Substitutions in a nanobody directed at a mycobacterial glycosyltransferase

The target is a glycosyltransferase family 1 protein from Mycobacteriaceae: MSYDLTVVAADVRDVVGGAGGWLYDRVRAGWKVTVVVPASSDGRPLEILGVRAVAAGAQARSLAADPAALAVPANLLGADPTVRRHVIDALRRGTAEVTIWGDCGSLDVGFSVGPAQYRLSPAARVFKTHALAAAGLGRAAAPVEHFHSRALWYPADGPDLTAIR

The starting nanobody, numbered sequentially rather than by an antibody scheme, is: QVQLVESGGGLVQAGGSLRLSCAASGSTSSNHMMGWYRQAPGKQRELVATIASNGRINYADSVKGRFTISRDNAKNTVYLQMNSLKPEDTAVYYCRHVQGRRTDFSEYWGQGTQVTVSS

Modelled complex:
């Protein structure tokens, strides 16, 4: 079973700010994390997190690979019909974890995703703080990141995302 | 290795009911998820319902209120009670079992059981 997490995003700063700690800890837990961003993006913040970055020209191939997990920012779902269609299809198939960060209040993906959170490890807080600085965001990492997710199952070692309300 | 055996499919008229069963055997873990998926001719396989060993249940919107998933832990068997069946529920129904750790989990599928709903 492949443990690929594919992240599709338009802005490296948003990836680091919204999900950077979770992505750092996923890599340390053994996931193959790939972040698809525009070719013009500054990759330094993602390098600090230890995630692999690929250019947006590979977006269709990355999505078609049917990863075990898919993560996207809410604003990209609103802005990009192709990304939105892939997320809806993944939710309908029901075999992949789907995770969204950012403001999901107006989005309708046709399936329930619920609020969840991730408490960063101490190392993730440190590395996210450095990645934020490299991205020009100049603030310390908060201890918690917020998501909407549909997790169908929790493995024997427990969930990393915690469902809230 | 986990083996899954589905049963309970068949032909039924619209408005009728069927109960599917999926028995798991082999090296099953107490921490797992089992679920039902379906594939209609010419369509991609889609989620129907899941039940995790911690009791968490999920349904596809298209079946919510009509289908009920349940588990008999003593028999290591998951059931899908399908009520108010519609012709669009016609599909091969597959049982799925997932167990293991976040970075090293195993996935098993049954061979499928046909459900046909006539109008």
């Amino acid at each position: 079973m492949s443990y690929d997490l594919t992240v599709v995003a338009a802005d490296v700063r948003d990836v680091v700010g919204g999900a950077g700690g979770w992505l750092y800890d996923r890599v340390r837990a053994g996931w193959k994390v790939t972040v698809v961003v525009p070719a013009s993006s500054d990759g330094r913040p993602l390098e600090i997190l230890g995630v692999r970055a690929v250019a947006a020209g590979a977006q269709a191939r990355s999505l078609a690979a049917d990863p075990a997990a898919l993560a996207v920012p809410a604003n990209l779902l609103g802005a990009d019909p192709t990304v939105r269609r892939h997320v809806i299809d993944a939710l309908r198939r029901g075999t992949a974890e789907v995770t969204i960060w950012g403001d999901c209040g107006s989005l309708d993906v046709g399936f329930s995703v619920g609020p969840a959170q991730y408490r960063l490890s101490p190392a993730a807080r440190v590395f996210k703080t450095h990645a934020l600085a490299a991205a020009g965001l100049g603030r310390a990492a908060a201890p918690v990141e917020h998501f909407h997710s549909r997790a169908l199952w929790y493995p024997a070692d427990g969930p990393d995302l915690t469902a809230i309300r | 290795q986990v083996q899954l055996v589905e049963s309970g499919g068949g032909l039924v008229q619209a408005g009728g009911s069927l109960r599917l069963s999926c028995a798991a055997s082999g090296s099953t873990s107490s921490n797992h998820m089992m679920g039902w998926y379906r594939q209609a001719p010419g369509k991609q396989r889609e989620l129907v319902a899941t039940i995790a060993s911690n009791g968490r249940i999920n349904y596809a919107d298209s079946v919510k209120g009509r289908f009920t998933i349940s588990r008999d832990n003593a028999k290591n068997t998951v059931y899908l009670q399908m009520n108010s069946l519609k012709p669009e529920d016609t599909a091969v129904y597959y049982c799925r079992h997932v167990q293991g750790r976040r970075t090293d989990f195993s996935e098993y599928w049954g061979q499928g059981t046909q459900v046909t709903v006539s109008s």

All structures and effects on binding are computed estimates that have not been tested by experiment.

The first mutant has arginine in place of Met33, a CDR1 residue that packs against the target's Trp153. With this substitution, the binder is predicted to hold the target far less firmly, and the starting design remains the parent sequence. Arginine reaches the target's Leu152 and Trp153, but binder residues 31, 102 and 104 lose contacts. A charged group probably suits this hydrophobic patch less well than methionine.

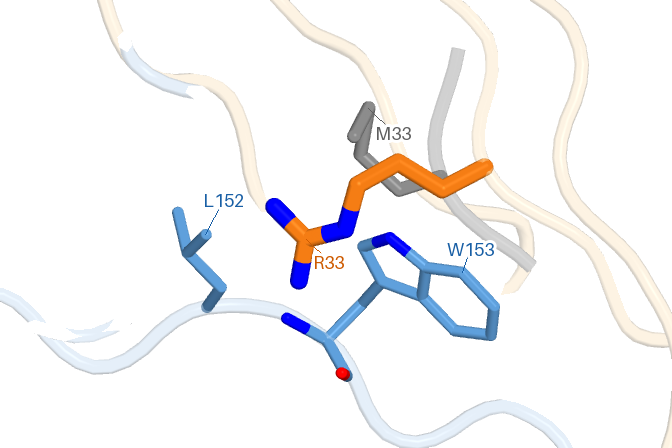
Arginine in place of Met33 beside the target's Leu152 and Trp153, with the old side chain gray, the new one orange and target residues blue. The close-ups each come from a single predicted structure, whose polar contacts are dashed; some don't hold up in repeat predictions, and the text doesn't count them.

In CDR3, isoleucine replaces Arg96, leucine replaces Gly100, and tyrosines replace Arg101 and Phe105. The original residues touch, respectively, the target's Thr95, Ala156, Asp157, and a cluster of Met1, Tyr3 and Trp153. This mutant is expected to greatly underperform the parent sequence in binding and is discarded. It has no reliably modeled pose, and no single substitution can be blamed.

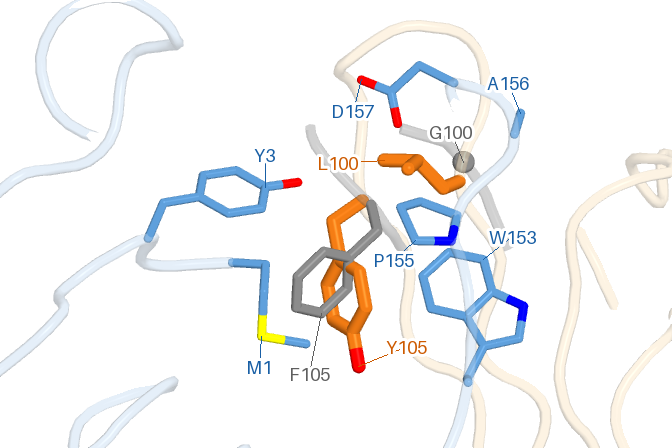
Tyr105 and Leu100, overlaid on the parent pose, near the target's Tyr3, Trp153 and Ala156.

Tyrosine in place of Asn31 and asparagine in place of Arg102 are examined next. Asn31 hydrogen-bonds to the backbone of the target's Pro155, while Arg102 forms a salt bridge with its Asp157 and packs against its Trp31. Predicted binding is diminished, and neither substitution is kept. Both new residues only graze the target, plausibly because asparagine lacks arginine's reach and charge and tyrosine cannot reproduce the short polar link.

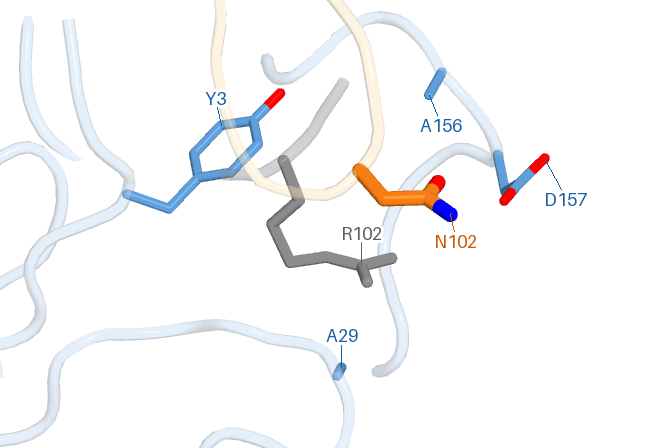
Asparagine in place of Arg102, with the parent overlaid on the new pose, near the target's Tyr3, Ala29, Ala156 and Asp157.

Another mutant has only isoleucine in place of Phe105, whose ring lies against the target's Met1, Tyr3 and Trp153. All told, it binds more strongly in the model and becomes the parent sequence. Ile105 packs against the target's Met1 and Pro155 and forms a backbone hydrogen bond with that methionine, while the binder's Asn31 gains a hydrogen bond to the target's Trp153. The smaller hydrophobic side chain may let these loops settle differently.

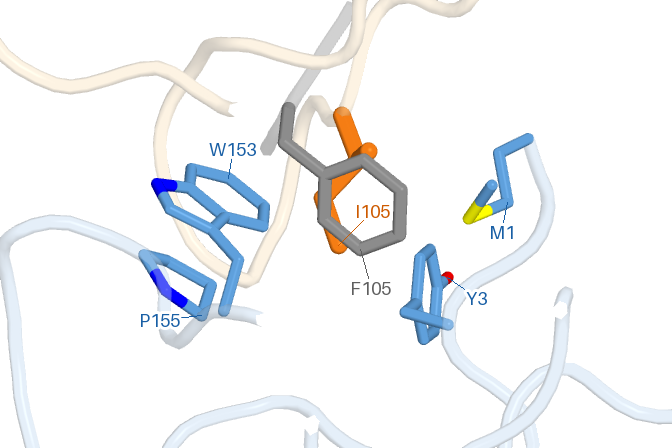
Isoleucine in place of Phe105 among the target's Met1, Tyr3, Trp153 and Pro155.

Arginine then replaces Asn31, proline replaces Arg102 and glutamate replaces Thr103. Asn31 now bonds to the target's Trp153 and Tyr154, Arg102 still pairs with its Asp157, and Thr103 brushes its Tyr3. With these substitutions, the binder is predicted to hold less firmly, so the parent stands. Arg31 bonds to the target's Ala156 backbone and Pro102 meets its Tyr3 and Trp31, while Glu103 makes little contact. The new contacts apparently do not repay the lost salt bridge and hydrogen bonds.

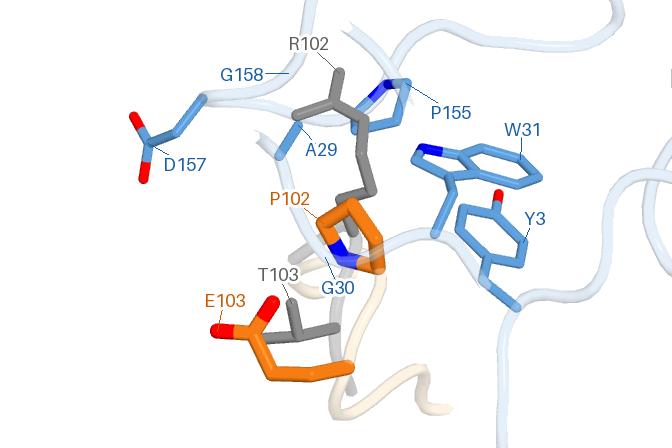
Pro102 and Glu103 near the target's Tyr3, Ala29, Trp31 and Asp157.

Phenylalanine takes the place of Arg96, which rests on the target's Thr95, and asparagine that of Gln99, which skims its Trp153. The computed binding of this mutant falls far below the parent's, and it is dropped. No dependable pose emerges. A rigid ring may be a poor substitute for arginine's flexible, polar chain, although the substitutions are not separated.

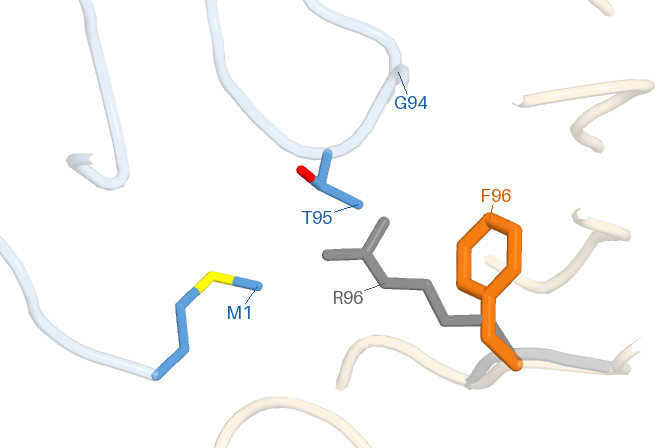
Phenylalanine in place of Arg96, overlaid on the parent pose, near the target's Met1, Gly94 and Thr95.

Here arginine in place of Ser53 in CDR2, serine in place of Asp104 and phenylalanine in place of Ile105 are examined. Of the old residues, only Ile105 has steady contacts, with the target's Met1 and Pro155. Predicted binding is enhanced, and all three are carried forward. Arg53 finds no steady partner, but the Ser104 backbone bonds to the target's Tyr3, and Phe105 keeps the bond to its Met1 while spreading over its Ser2, Tyr3, Ala68 and Trp153. Since isoleucine earlier improved on phenylalanine, the preference at 105 seems to depend on the surrounding residues.

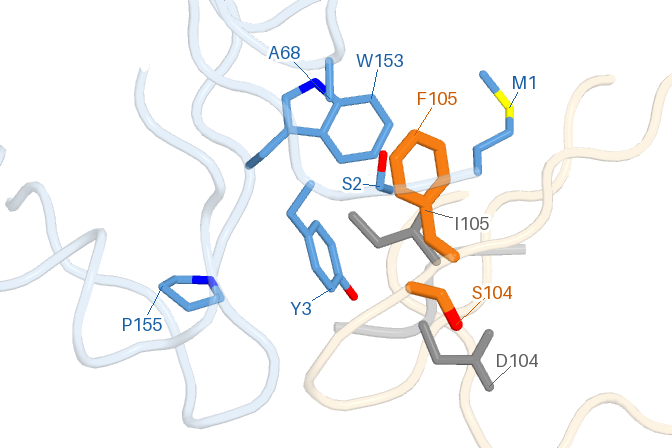
Phe105 and Ser104 near the target's Met1, Ser2, Tyr3, Ala68 and Trp153.

The next mutant has serine in place of Ala52, aspartate in place of Asn58, phenylalanine in place of Gly100 and glutamine in place of Glu107. Glu107 packs against the target's Met1, and the others make at most glancing contact. Overall, this variant is expected to bind more strongly, and it becomes the parent. Phe100 packs against the target's Trp153 and Tyr154, Gln107 stays on its Met1, and Ser52 and Asp58 touch only lightly. The binder's Arg53 and Arg96 gain hydrogen bonds to the target's Ala156 backbone and Tyr154, respectively. Added aromatic packing is a plausible contributor, though not an isolated one.

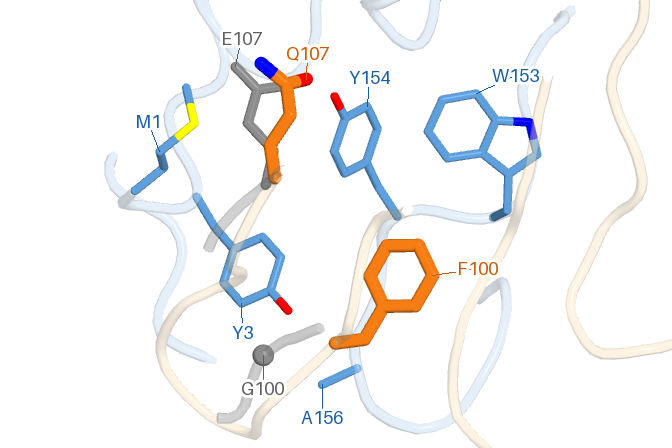
Phe100 and Gln107 near the target's Met1, Trp153 and Tyr154.

Serine returns in place of Arg53, which bonds to the backbone of the target's Trp153, Pro155 and Ala156, and tyrosine replaces Phe105, which covers its N-terminus. With both substitutions, the modeled binder holds about as firmly, and the parent is retained. Ser53 has no steady contact, while Tyr105 preserves most of the ring's packing. Arginine's bonds thus appear dispensable here, perhaps offset by new ones from the binder's Leu47 and Arg56.

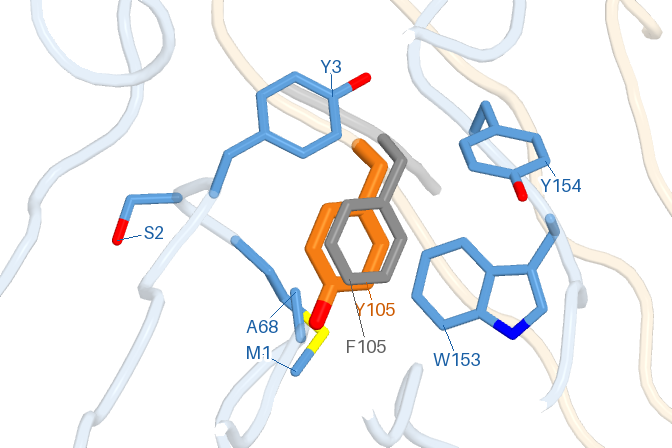
Tyrosine in place of Phe105 near the target's Met1, Ser2, Tyr3 and Ala68.

Alanine replaces Asn31, tyrosine replaces Arg53, serine replaces Asp58 and methionine replaces Tyr59. The first two old residues bond to the target's backbone around Ala156; Asp58 grazes its Arg150, to which the Tyr59 backbone bonds. This mutant is predicted to underperform the parent and is set aside. Ser58 gains a hydrogen bond to the target's Arg150, but the other three positions lose their bonds, and the binder's Met33 leaves the target's Trp153. These combined losses probably outweigh the gain.

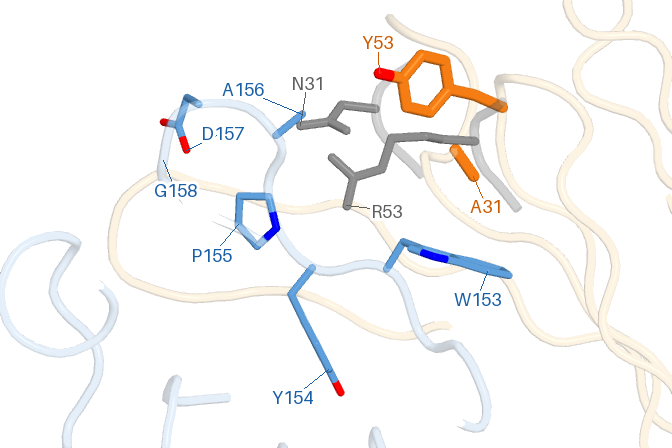
Tyr53 and Ala31 beside the target's loop from Trp153 to Gly158.

Glutamate in place of Ser52, methionine in place of Phe100, tyrosine in place of Arg102 and leucine in place of Phe105 are considered together. The phenylalanines pack against the target's Trp153, Tyr154 and N-terminus, whereas Ser52 and, by now, Arg102 touch only lightly. Predicted binding is greatly diminished, and the mutant is rejected. Its placement is too uncertain to assign contacts; losing both rings and lengthening residue 52 are each possible causes.

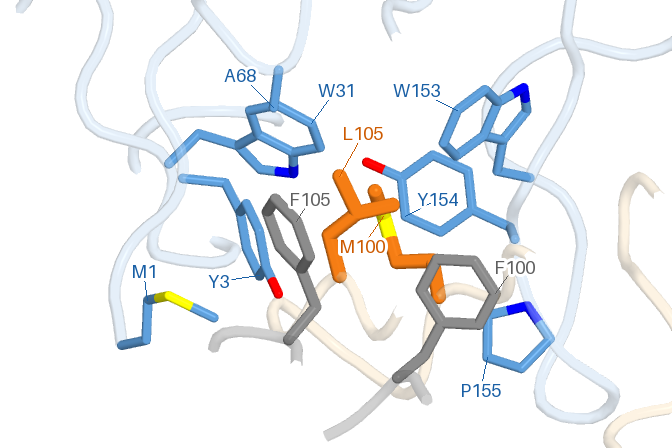
Leu105 and Met100 near the target's Met1, Tyr3, Trp153 and Tyr154.

Two CDR2 substitutions follow: aspartate in place of Ser52, which skims the target's Trp153, and glutamate in place of Arg56, which skims its Leu152 and Ala163. All told, this variant is computed to bind more strongly and is adopted. Asp52 packs against the target's Trp153, Glu56 has no steady partner, and the binder's Leu47 gains a backbone bond to the target's Arg93. Added negative charge may suit the target's arginines, but the contacts explain the gain only partly.

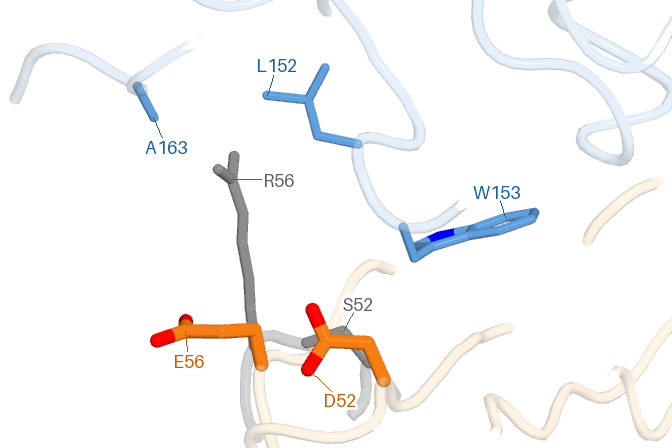
Asp52 and Glu56 near the target's Leu152, Trp153 and Ala163.

Histidine replaces Arg96, which bonds to the target's Thr95 backbone and Tyr154, and asparagine replaces Ser104, whose backbone bonds to its Tyr3. With this pair, the binder is expected to hold far less firmly, and the parent is kept. The model settles on no credible pose. Histidine is probably too short to bridge both partners, consistent with the other losses involving Arg96.

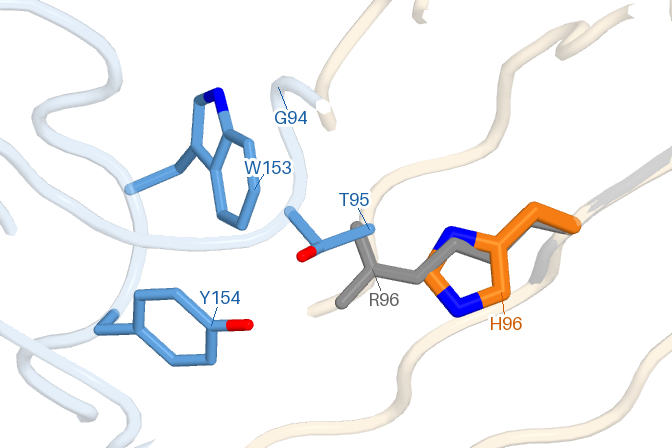
Histidine in place of Arg96, overlaid on the parent pose, near the target's Thr95 and Tyr154.

Glutamate takes the place of Asp52, which lies against the target's Trp153, and alanine that of Arg53, which bonds to the adjoining backbone. In predicted binding this mutant greatly underperforms the parent, and it is not retained. Its pose is unresolved. Because serine was tolerated at 53 and Glu52 appeared in another large loss, suspicion falls on the longer acid crowding the tryptophan.

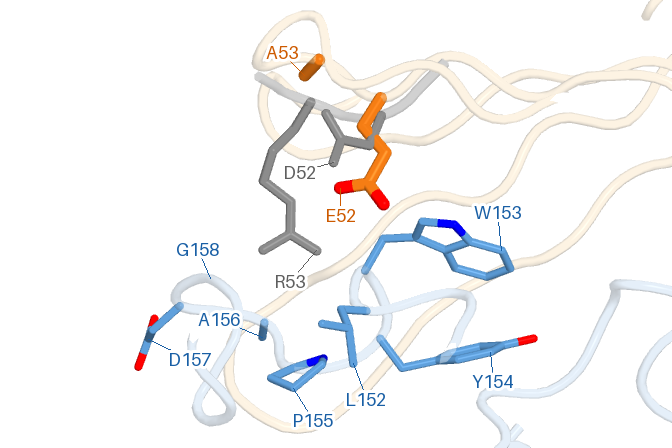
Ala53 and Glu52, overlaid on the parent pose, beside target residues Leu152 to Gly158.

Leucine in place of Met33, tyrosine in place of Phe100, serine in place of Arg101 and alanine in place of Ser104 are also examined. Met33 and Phe100 pack against the target's Trp153, and the other two bond through their backbones to its Tyr3. Computed binding is greatly diminished, and the parent is unchanged. No trustworthy pose is available to explain this, though altering two neighbors of the tryptophan may spoil a close fit.

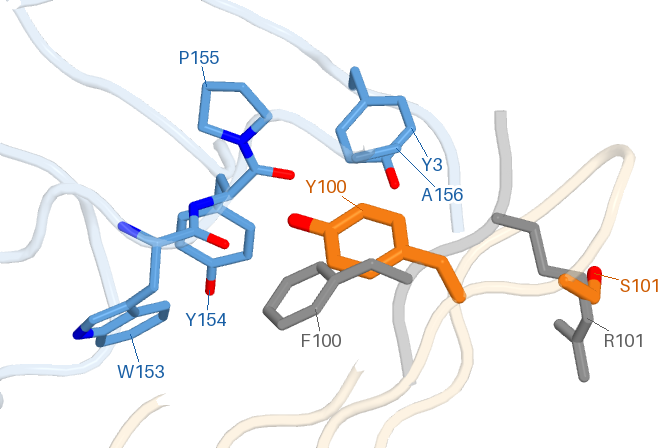
Tyr100 and Ser101, overlaid on the parent pose, near the target's Tyr3, Trp153 and Tyr154.

The best design is therefore the mutant that introduced Asp52 and Glu56, which also carries Arg53, Asp58, Phe100, Ser104 and Gln107. It is predicted to bind far better than the starting nanobody, with a confidently modeled interface: QVQLVESGGGLVQAGGSLRLSCAASGSTSSNHMMGWYRQAPGKQRELVATIDRNGEIDYADSVKGRFTISRDNAKNTVYLQMNSLKPEDTAVYYCRHVQFRRTSFSQYWGQGTQVTVSS

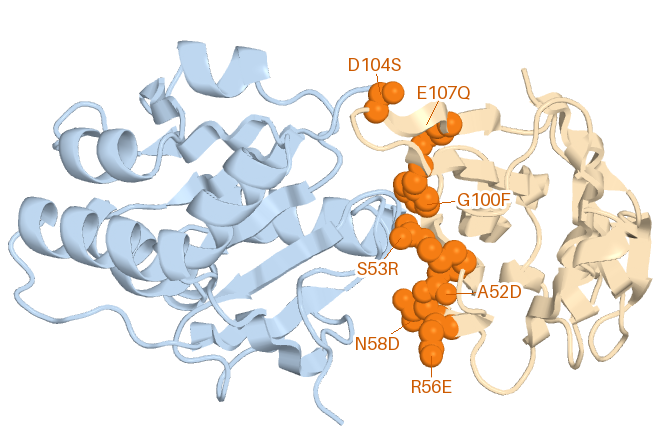
The final complex, with the target pale blue, the binder pale orange and side chains that differ from the start as orange spheres.

The predictions favor a binder that surrounds the target's Trp153 and Tyr154 with methionine at 33, a short residue such as aspartate at 52 and phenylalanine at 100. A hydrophobic residue at 105, phenylalanine in this design, covers the target's N-terminus, supported by backbone bonds from binder residues 101 and 104 to the target's Tyr3. The long, polar Arg96 links the target's Thr95 and Tyr154, while framework residues Tyr37, Glu46, Leu47 and Trp109 hold its Arg92 to Thr95 segment. At the edges, the binder's Asn31 and the more replaceable Arg53 bond to the target's backbone, and its Asp58 forms a salt bridge with the target's Arg150. The predictions argue against arginine at 33 and, from combined substitutions only, against glutamate at 52 or replacing Asn31, Arg96, Phe100 or Arg102.